# Nanobody design against an archaeal thiamine-binding protein domain

This site on an archaeal thiamine-binding protein domain-containing protein offered little hydrophobic surface. Lysines and glutamates surrounded exposed backbone, a proline and the N-terminal methionine, so a binder had to compete with water for mostly polar partners. All structures and binding changes described here were predicted computationally, not observed.

Target sequence: MIIAELKIVPLGVSGTSLSSYVSKAVKEIKNSGVEYQVHATGTVIEAPSVEKVLKVTRKAHKAVLEAGAPRAITTLTFDERTDKEEKMSDRVKKSPSKIVKIHL

Starting nanobody, numbered sequentially rather than by an antibody scheme: QVQLAESGGGLVQPGGSLRLSCSASGGIARFNIMGWYRQAPGKQRELVASIITKDGVRTNYADSVKGRFTISRDNVEKRVYLEMNNLKPEDTAVYYCNADDDYNEYWGQGTQVTVSS

The two are predicted to dock like this:
């Protein structure tokens, strides 16, 4: 299983409509059949593969654009573990400070 | 080529039960996640239940079916089932089997479930 954090930021929209775009992205995540939890900073997803995370992310990103946002920025962080099974509830309790920045 | 086949749909009275079955050519072991979706006339297709086919334990349900429906797989990895109990008129829809591997998504042709007096 893979845990991922997905953040989608609609741009070029009014602040009062921001939540409506985010809710359309969440609807796509819900309809994908993966376990998920919505937080203030993004949505945590538990999925069986990286490929499934990418597929869900594409649908959620496209949903924001199709809803009328002229621009969207999507950030995706993977946390894949092969030595132990990990559930989303275990990760949600942990601090984001364990996210490793990759310098490009 | 993968083909999904649903069975077990039909006409049932409110409060009744049905069991849907979905089989895949070549078995279900290649899929990461399988699920049941439904579509009523004039409505969008919605997730009913999903199962991580690799472990057969992790499941998700739509809020409208929690406690009434159960998704499972057989131990031989040939089929996925949907046990539908305490059926209501609002459960009337075409039910589709769905399977997802690393690269593709597959759909069955659907089976009609009608809950009516």
């Amino acid at each position: 299983m893979i845990i991922a954090e997905l953040k989608i930021v609609p741009l070029g929209v009014s602040g009062t409509s921001l939540s409506s775009y985010v809710s359309k992205a969440v609807k796509e995540i819900k309809n994908s059949g993966v376990e998920y939890q919505v937080h203030a900073t993004g949505t945590v997803i538990e999925a069986p593969s990286v490929e499934k995370v990418l597929k869900v992310t594409r649908k959620a990103h496209k949903a924001v654009l199709e809803a009328g946002a002229p621009r969207a920025i999507t950030t995706l962080t993977f946390d894949e573990r092969t030595d132990k099974e990990e559930k989303m509830s275990d990760r949600v309790k942990k601090s984001p400070s364990k996210i490793v920045k990759i310098h490009l | 080529q993968v083909q999904l086949a649903e069975s077990g749909g039909g006409l049932v009275q409110p409060g009744g039960s049905l069991r849907l079955s979905c089989s895949a050519s070549g078995g279900i072991a290649r899929f990461n996640i399988m699920g049941w979706y439904r579509q009523a006339p004039g409505k969008q297709r919605e997730l009913v239940a999903s199962i991580i086919t690799k472990d057969g334990v992790r499941t998700n349900y739509a809020d409208s079916v929690k406690g009434r429906f159960t998704i499972s797989r057989d131990n031989v990895e040939k089929r996925v089932y949907l046990e539908m109990n305490n059926l209501k008129p609002e459960d009337t829809a075409v039910y589709y089997c769905n399977a997802d591997d690393d690269y593709n998504e597959y759909w069955g042709q659907g089976t009609q479930v009608t809950v009516s007096s």

Initially, CDR1 lay against target G33, P48 and K52, CDR2 reached target M1, and CDR3 faced the helix bearing target K52 and K55. Below, target residues are labelled as such, and all others belong to the nanobody.

## The charged flanks of the site

The first variant combined R58Y in CDR2 with D100N in CDR3. R58 had touched target M1 and paired with target E85, while D100 had formed salt bridges with target K52 and K55. Against the start, the predicted binding advantage went to the variant, which became the current lead. Y58 rested against target M1 and E35, and N100 only grazed target K52. The pose shifted, letting K54 hydrogen-bond to the backbone of target P48, which may have helped offset the lost charge pairs.

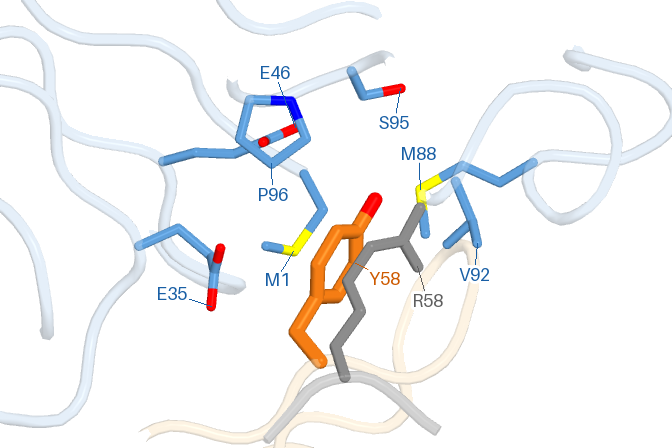
R58Y near target M1, E35 and E46, with the old binder overlaid on the new pose (old side chain gray, new orange, target blue). These views use one predicted model apiece and draw its polar contacts as dashes; some don't hold up in repeat predictions, and the text doesn't count them.

Next came I33M, D55N and Y58R. I33 had contacted target P48, D55 had hydrogen-bonded to the backbone of target M1, and Y58 had met target M1 and E35. Swapped into the current lead, these edits boosted predicted binding and were carried forward. M33 spanned target G33, P48 and K52, N55 stayed against target M1, and R58 now formed salt bridges with target E35 and E46. Methionine's reach and arginine's charge plausibly helped, though neither was isolated.

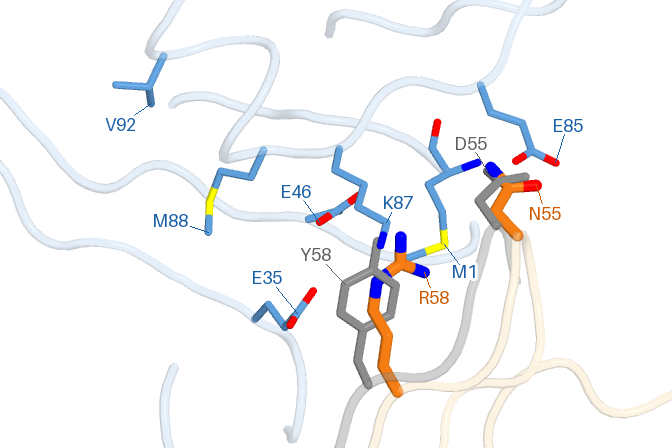
Y58R and D55N near target M1, E35, E46 and E85.

R58L, D101E and E105G changed that arginine, an aspartate skimming target S49, and a glutamate paired with target K52 and K55. The outcome for modelled binding was a steep decline. No reliable pose emerged, perhaps because charge pairing had been removed on both flanks.

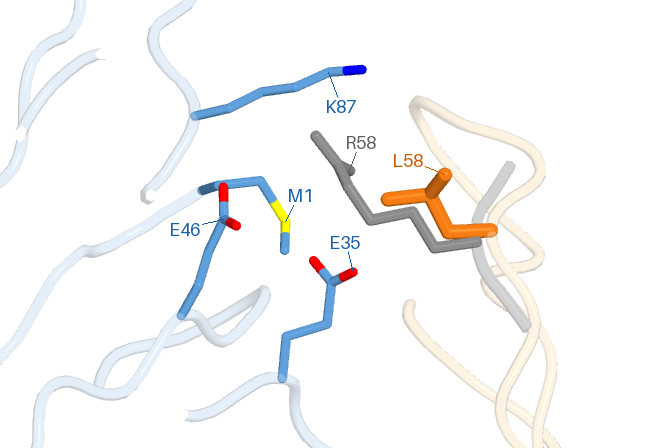
R58L overlaid on the earlier pose, near target E35 and E46.

Y103R and E105V replaced a tyrosine at the edge of target E51 and the same lysine-paired glutamate. With the current lead as baseline, they sharply lowered predicted affinity. The nanobody could not be placed with confidence, and valine's inability to pair with lysine offered one explanation.

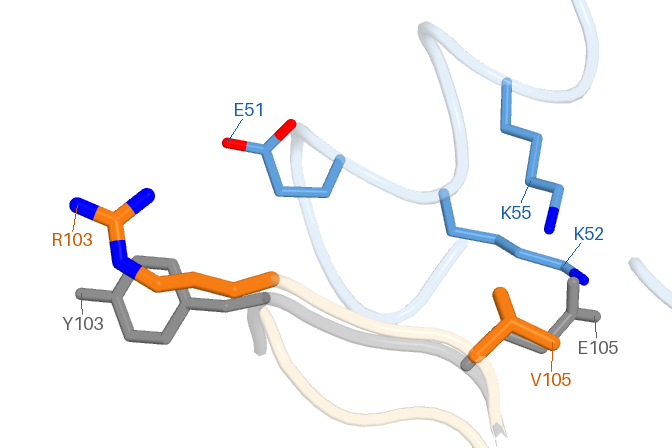
E105V and Y103R overlaid on the earlier pose, near target E51, K52 and K55.

## The target's N-terminus and lysine-bearing helix

N55M and D101L altered residues that lay against target M1 and brushed target S49, respectively. In computed binding, the current lead held a wide advantage. Without a dependable pose, contacts could not explain the result.

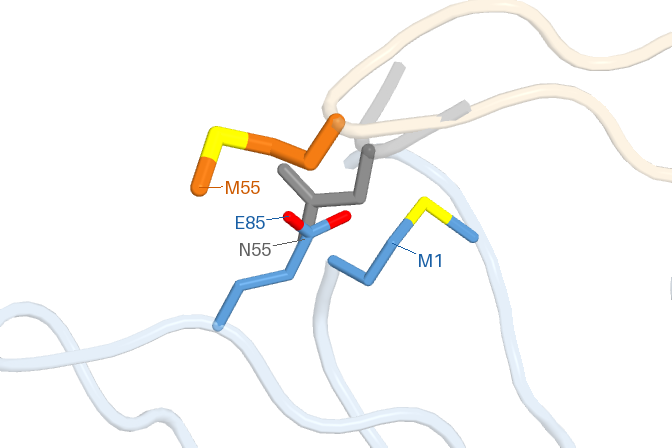
N55M beside target M1 and E85.

N55T and D101E put polar side chains at the same positions by target M1 and S49. These edits severely impaired predicted binding. T55 touched target M1 and E85, E101 found no lasting partner, and I52 left target P48. Such modest changes hardly explained the size of the loss.

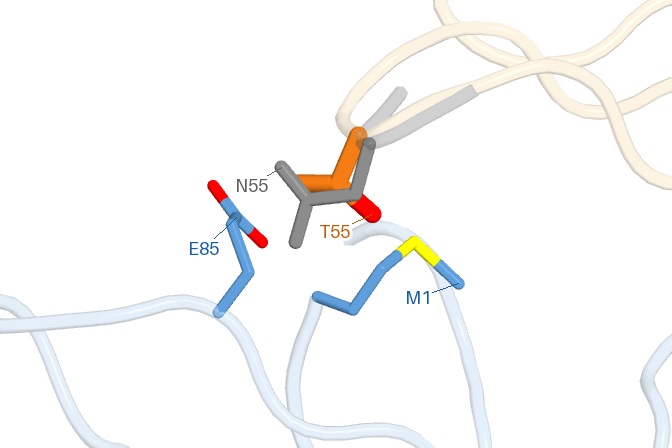
N55T beside target M1 and E85.

M33I and N100D restored starting residues where methionine had spanned target G33, P48 and K52 and asparagine had grazed target K52. The predicted outcome was a decline in binding. I33 missed target P48. D100 regained salt bridges to target K52 and K55, but E105 lost its bridge to target K52, suggesting that the carboxylates competed.

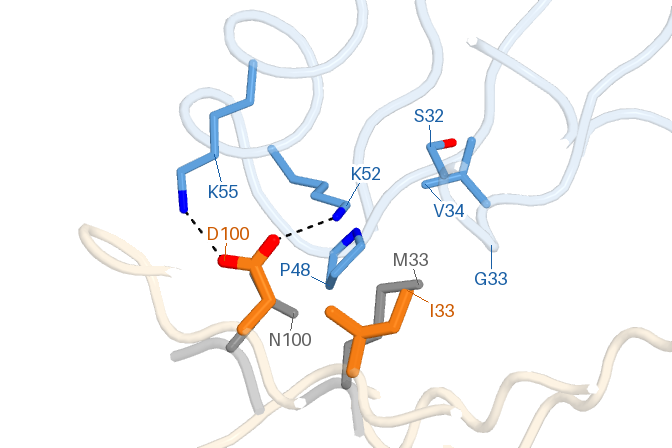
M33I and N100D near target G33, P48, K52 and K55.

K54L accompanied E105T. K54 had lain against target M1 and P48, bonding to the proline's backbone, while E105 had paired with the target's helix lysines. Expected affinity fell far below the current lead's. L54 kept the packing without the hydrogen bond, and T105 offered only a hydrogen bond to target K55. Either polar loss could have mattered.

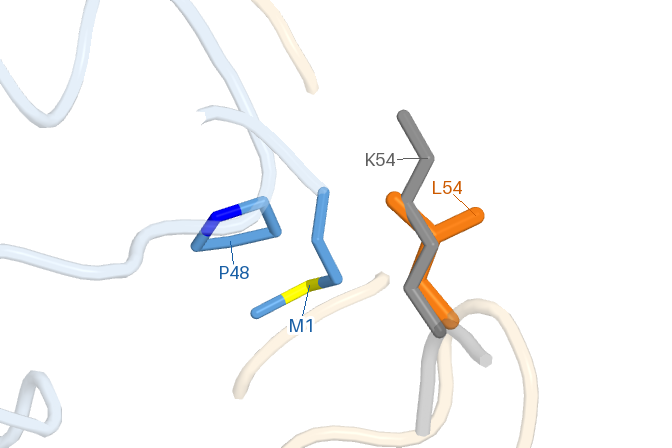
K54L beside target M1 and P48.

N55G and N100D replaced the asparagines resting on target M1 and skirting target K52. The binding prediction strongly favored the current lead. G55 made no stable contact, and although D100 paired with target K52 and K55, D102 came close to target E51. Like-charge repulsion and a looser CDR2 were possible costs.

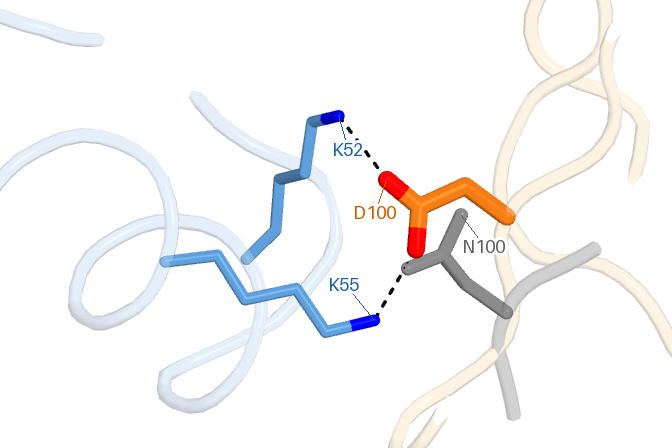
N100D beside target K52 and K55.

N100V and Y103R changed residues in marginal contact with target K52 and E51, respectively. Together they impaired modelled binding. V100 settled against target P48 and K52, and R103 stayed peripheral. M33 and I52 lost some packing and K54 lost its bond to the target backbone, so valine's gains may have come at their expense.

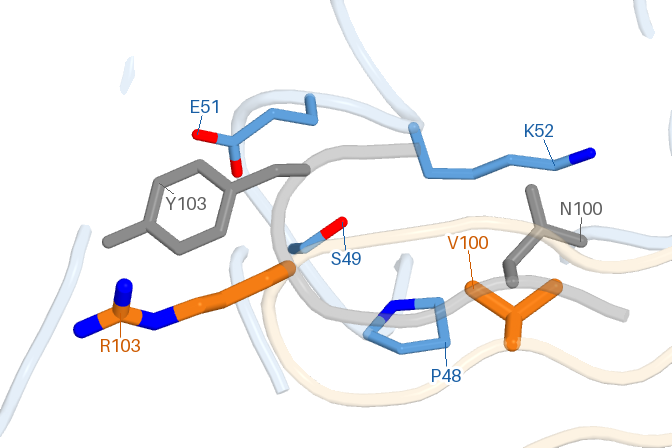
N100V and Y103R near target P48, S49, E51 and K52.

## The target's acidic strands and adjoining helix

S50D, R58G and E105Y replaced a serine bonded to the backbone of target G33, the arginine paired with target E35 and E46, and the lysine-paired glutamate. The result was a large decline in predicted binding. No trustworthy pose remained. Besides the missing charge pairs, aspartate may have suited the target backbone poorly because it cannot donate a hydrogen bond.

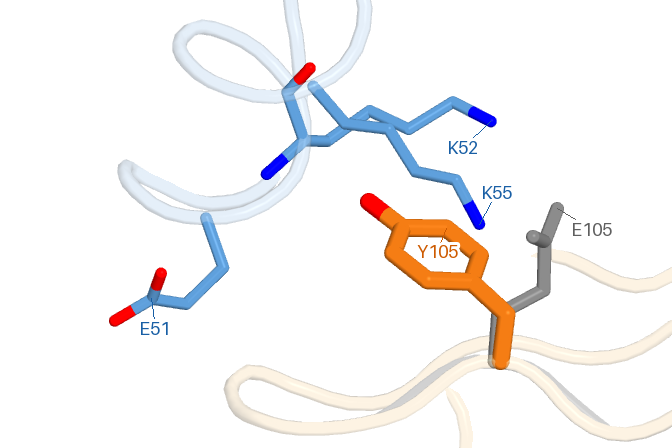
E105Y overlaid on the earlier pose, near target E51, K52 and K55.

K54M, R58K and D102V changed the lysine bonded to target P48, the same arginine, and an aspartate loosely adjoining target P48, S49 and E51. Relative to the current lead, they lowered computed affinity. K58 preserved the salt bridges and V102 remained marginal. M54 lay against target M1, A47 and P48 without the hydrogen bond, while I52 lost target M1 and P48, suggesting a poorer CDR2 fit.

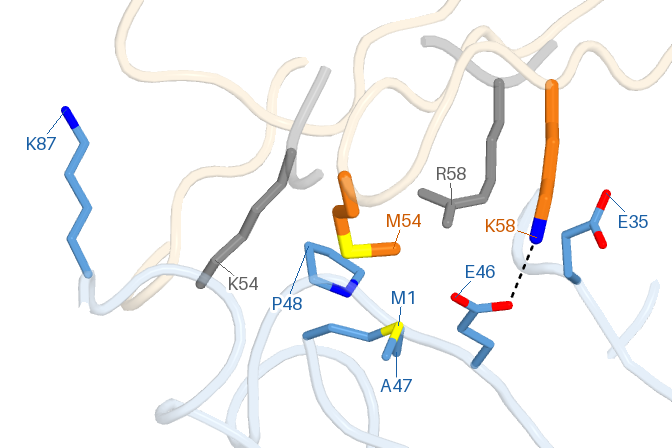
K54M and R58K near target M1, E35, E46 and P48.

Y103H and E105Y revisited the tyrosine grazing target E51 and the glutamate bridging target K52 and K55. The predicted advantage lay heavily with the current lead. No convincing pose was found, again consistent with a need for glutamate at 105, although histidine's contribution was unresolved.

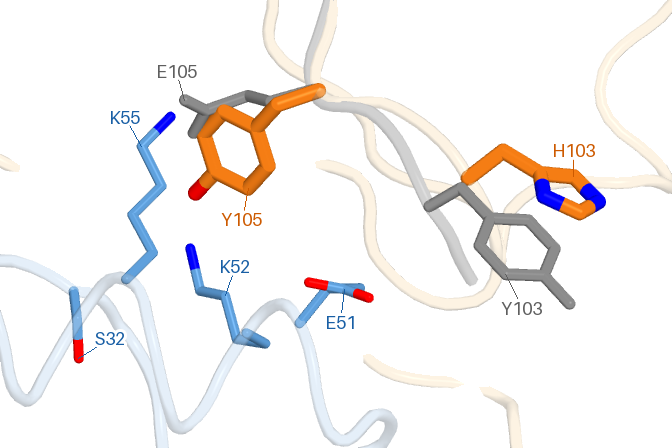
E105Y and Y103H overlaid on the earlier pose, near target E51, K52 and K55.

## Around target G33 and P48

M33I and E105D shortened the side chain spanning target G33, P48 and K52 and the one paired with target K52 and K55. The swap greatly weakened predicted binding. I33 retained only target P48, D105 paired only with target K55, and framework bonds to target K30, S32 and G33 disappeared. Reach apparently mattered even with charge preserved.

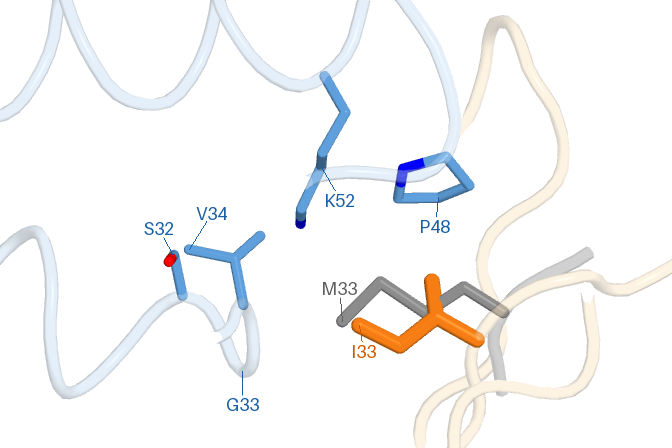
M33I near target G33, P48 and K52.

M33A and D102N trimmed that methionine and neutralized the aspartate bordering target P48, S49 and E51. The modelled outcome was a severe decline in binding, with no credible pose. Alanine may have left the space beside target P48 unfilled, but neither edit was tested alone.

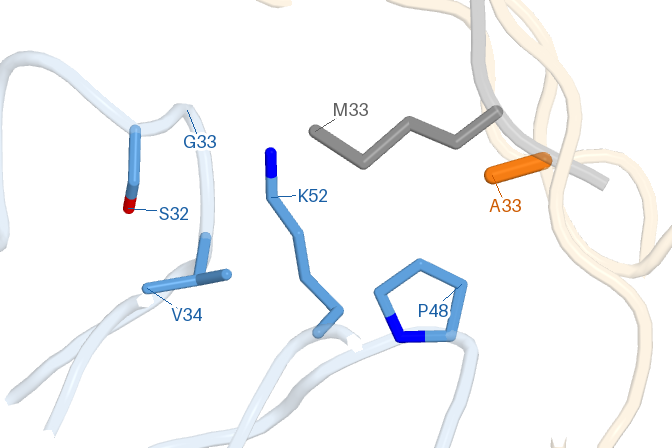
M33A near target G33, P48 and K52.

I52M and K54E replaced residues that both contacted target M1 and P48. They reduced expected affinity from the current lead's level. M52 moved to target E35, and E54 kept only target M1. Losing target P48, including the backbone bond that glutamate cannot donate, was a likely cost.

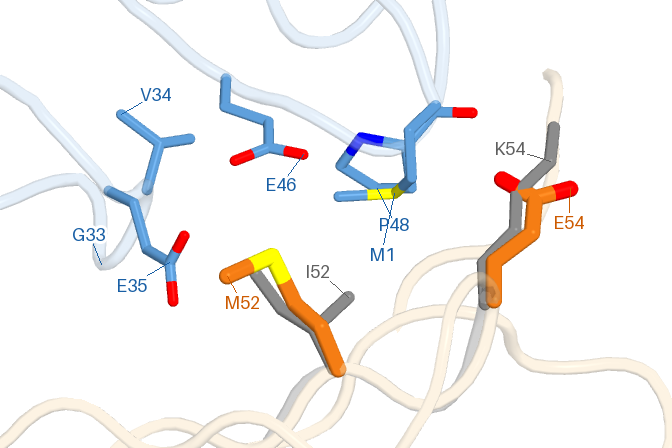
I52M and K54E near target M1, E35, E46 and P48.

N32S and S50N changed an asparagine resting on target P48 and the serine bonded to the backbone of target G33. The predicted binding advantage went to the variant, making it the current lead. S32 only brushed target M1 and P48, while N50 preserved the backbone bond. Packing was redistributed: I52 traded target M1 for target E35, N100 met target P48, and E105 replaced M33 against target K52. The nanobody may have seated better, but no single contact explained the gain.

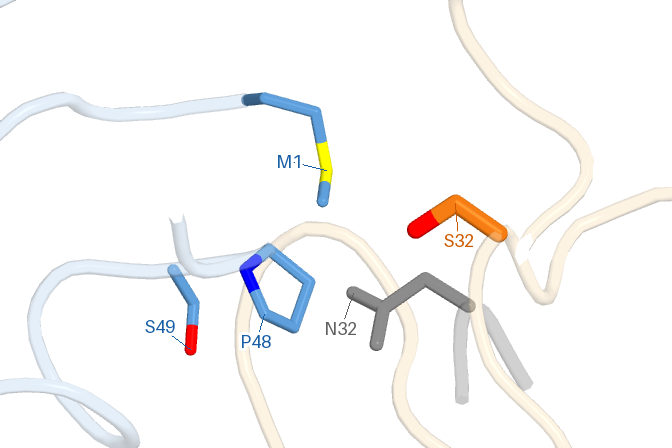
N32S near target M1, P48 and S49.

M33L, N50S and N55D were made in this lead, where M33 touched target P48, N50 bonded to target G33, and N55 lay against target K87. They greatly impaired computed binding. L33 contacted target G33, V34 and P48, and S50 kept the backbone bond, but D55 had no steady partner. R45 lost its bond to target N31, and I52 and K54 lost packing. A negative charge near target E85 may have unsettled CDR2.

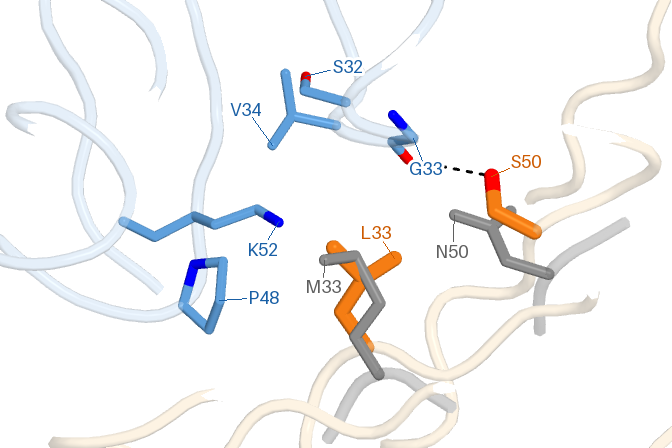
M33L and N50S near target G33, V34 and P48.

## The whole interface

The best design was the variant that introduced N32S and S50N, retaining I33M, D55N and D100N. Its predicted binding was far better than the start's, and its interface was modelled with moderate confidence.

Final sequence: QVQLAESGGGLVQPGGSLRLSCSASGGIARFSMMGWYRQAPGKQRELVANIITKNGVRTNYADSVKGRFTISRDNVEKRVYLEMNNLKPEDTAVYYCNANDDYNEYWGQGTQVTVSS

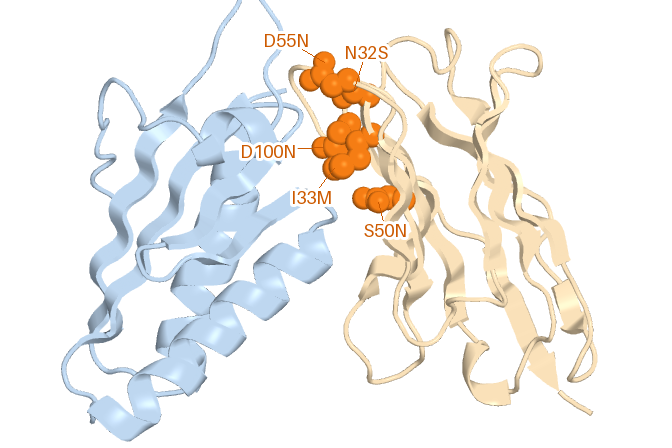
The final complex, with the target pale blue, the nanobody pale orange and side chains differing from the start as orange spheres.

Because edits always came in groups, preferences at individual positions remained inferences. The predictions favored long, complementary charges on both flanks: R58 against target E35 and E46, and E105 against target K52 and K55. Every variant replacing E105 fared far worse, even with aspartate. Position 58 was less strict, since tyrosine appeared in an early improvement.

Between the flanks, they favored flexible methionine at 33 against target P48, isoleucine at 52 against target E35, and serine at 32 together with asparagine at 50, the latter bonded to target G33. Lysine suited 54, where it finally lay against target M1 and paired with target E85, and neutral asparagine suited 55 and 100. The framework also carried contacts, though no edit tested them: Y37, R45 and L47 bonded around target N31, and D63 paired with target K30.

The predictions disfavored short or branched side chains at 33, replacement of K54 or N55, and a return to aspartate at 100. Added salt bridges or packing did not ensure better predicted binding when neighboring contacts gave way.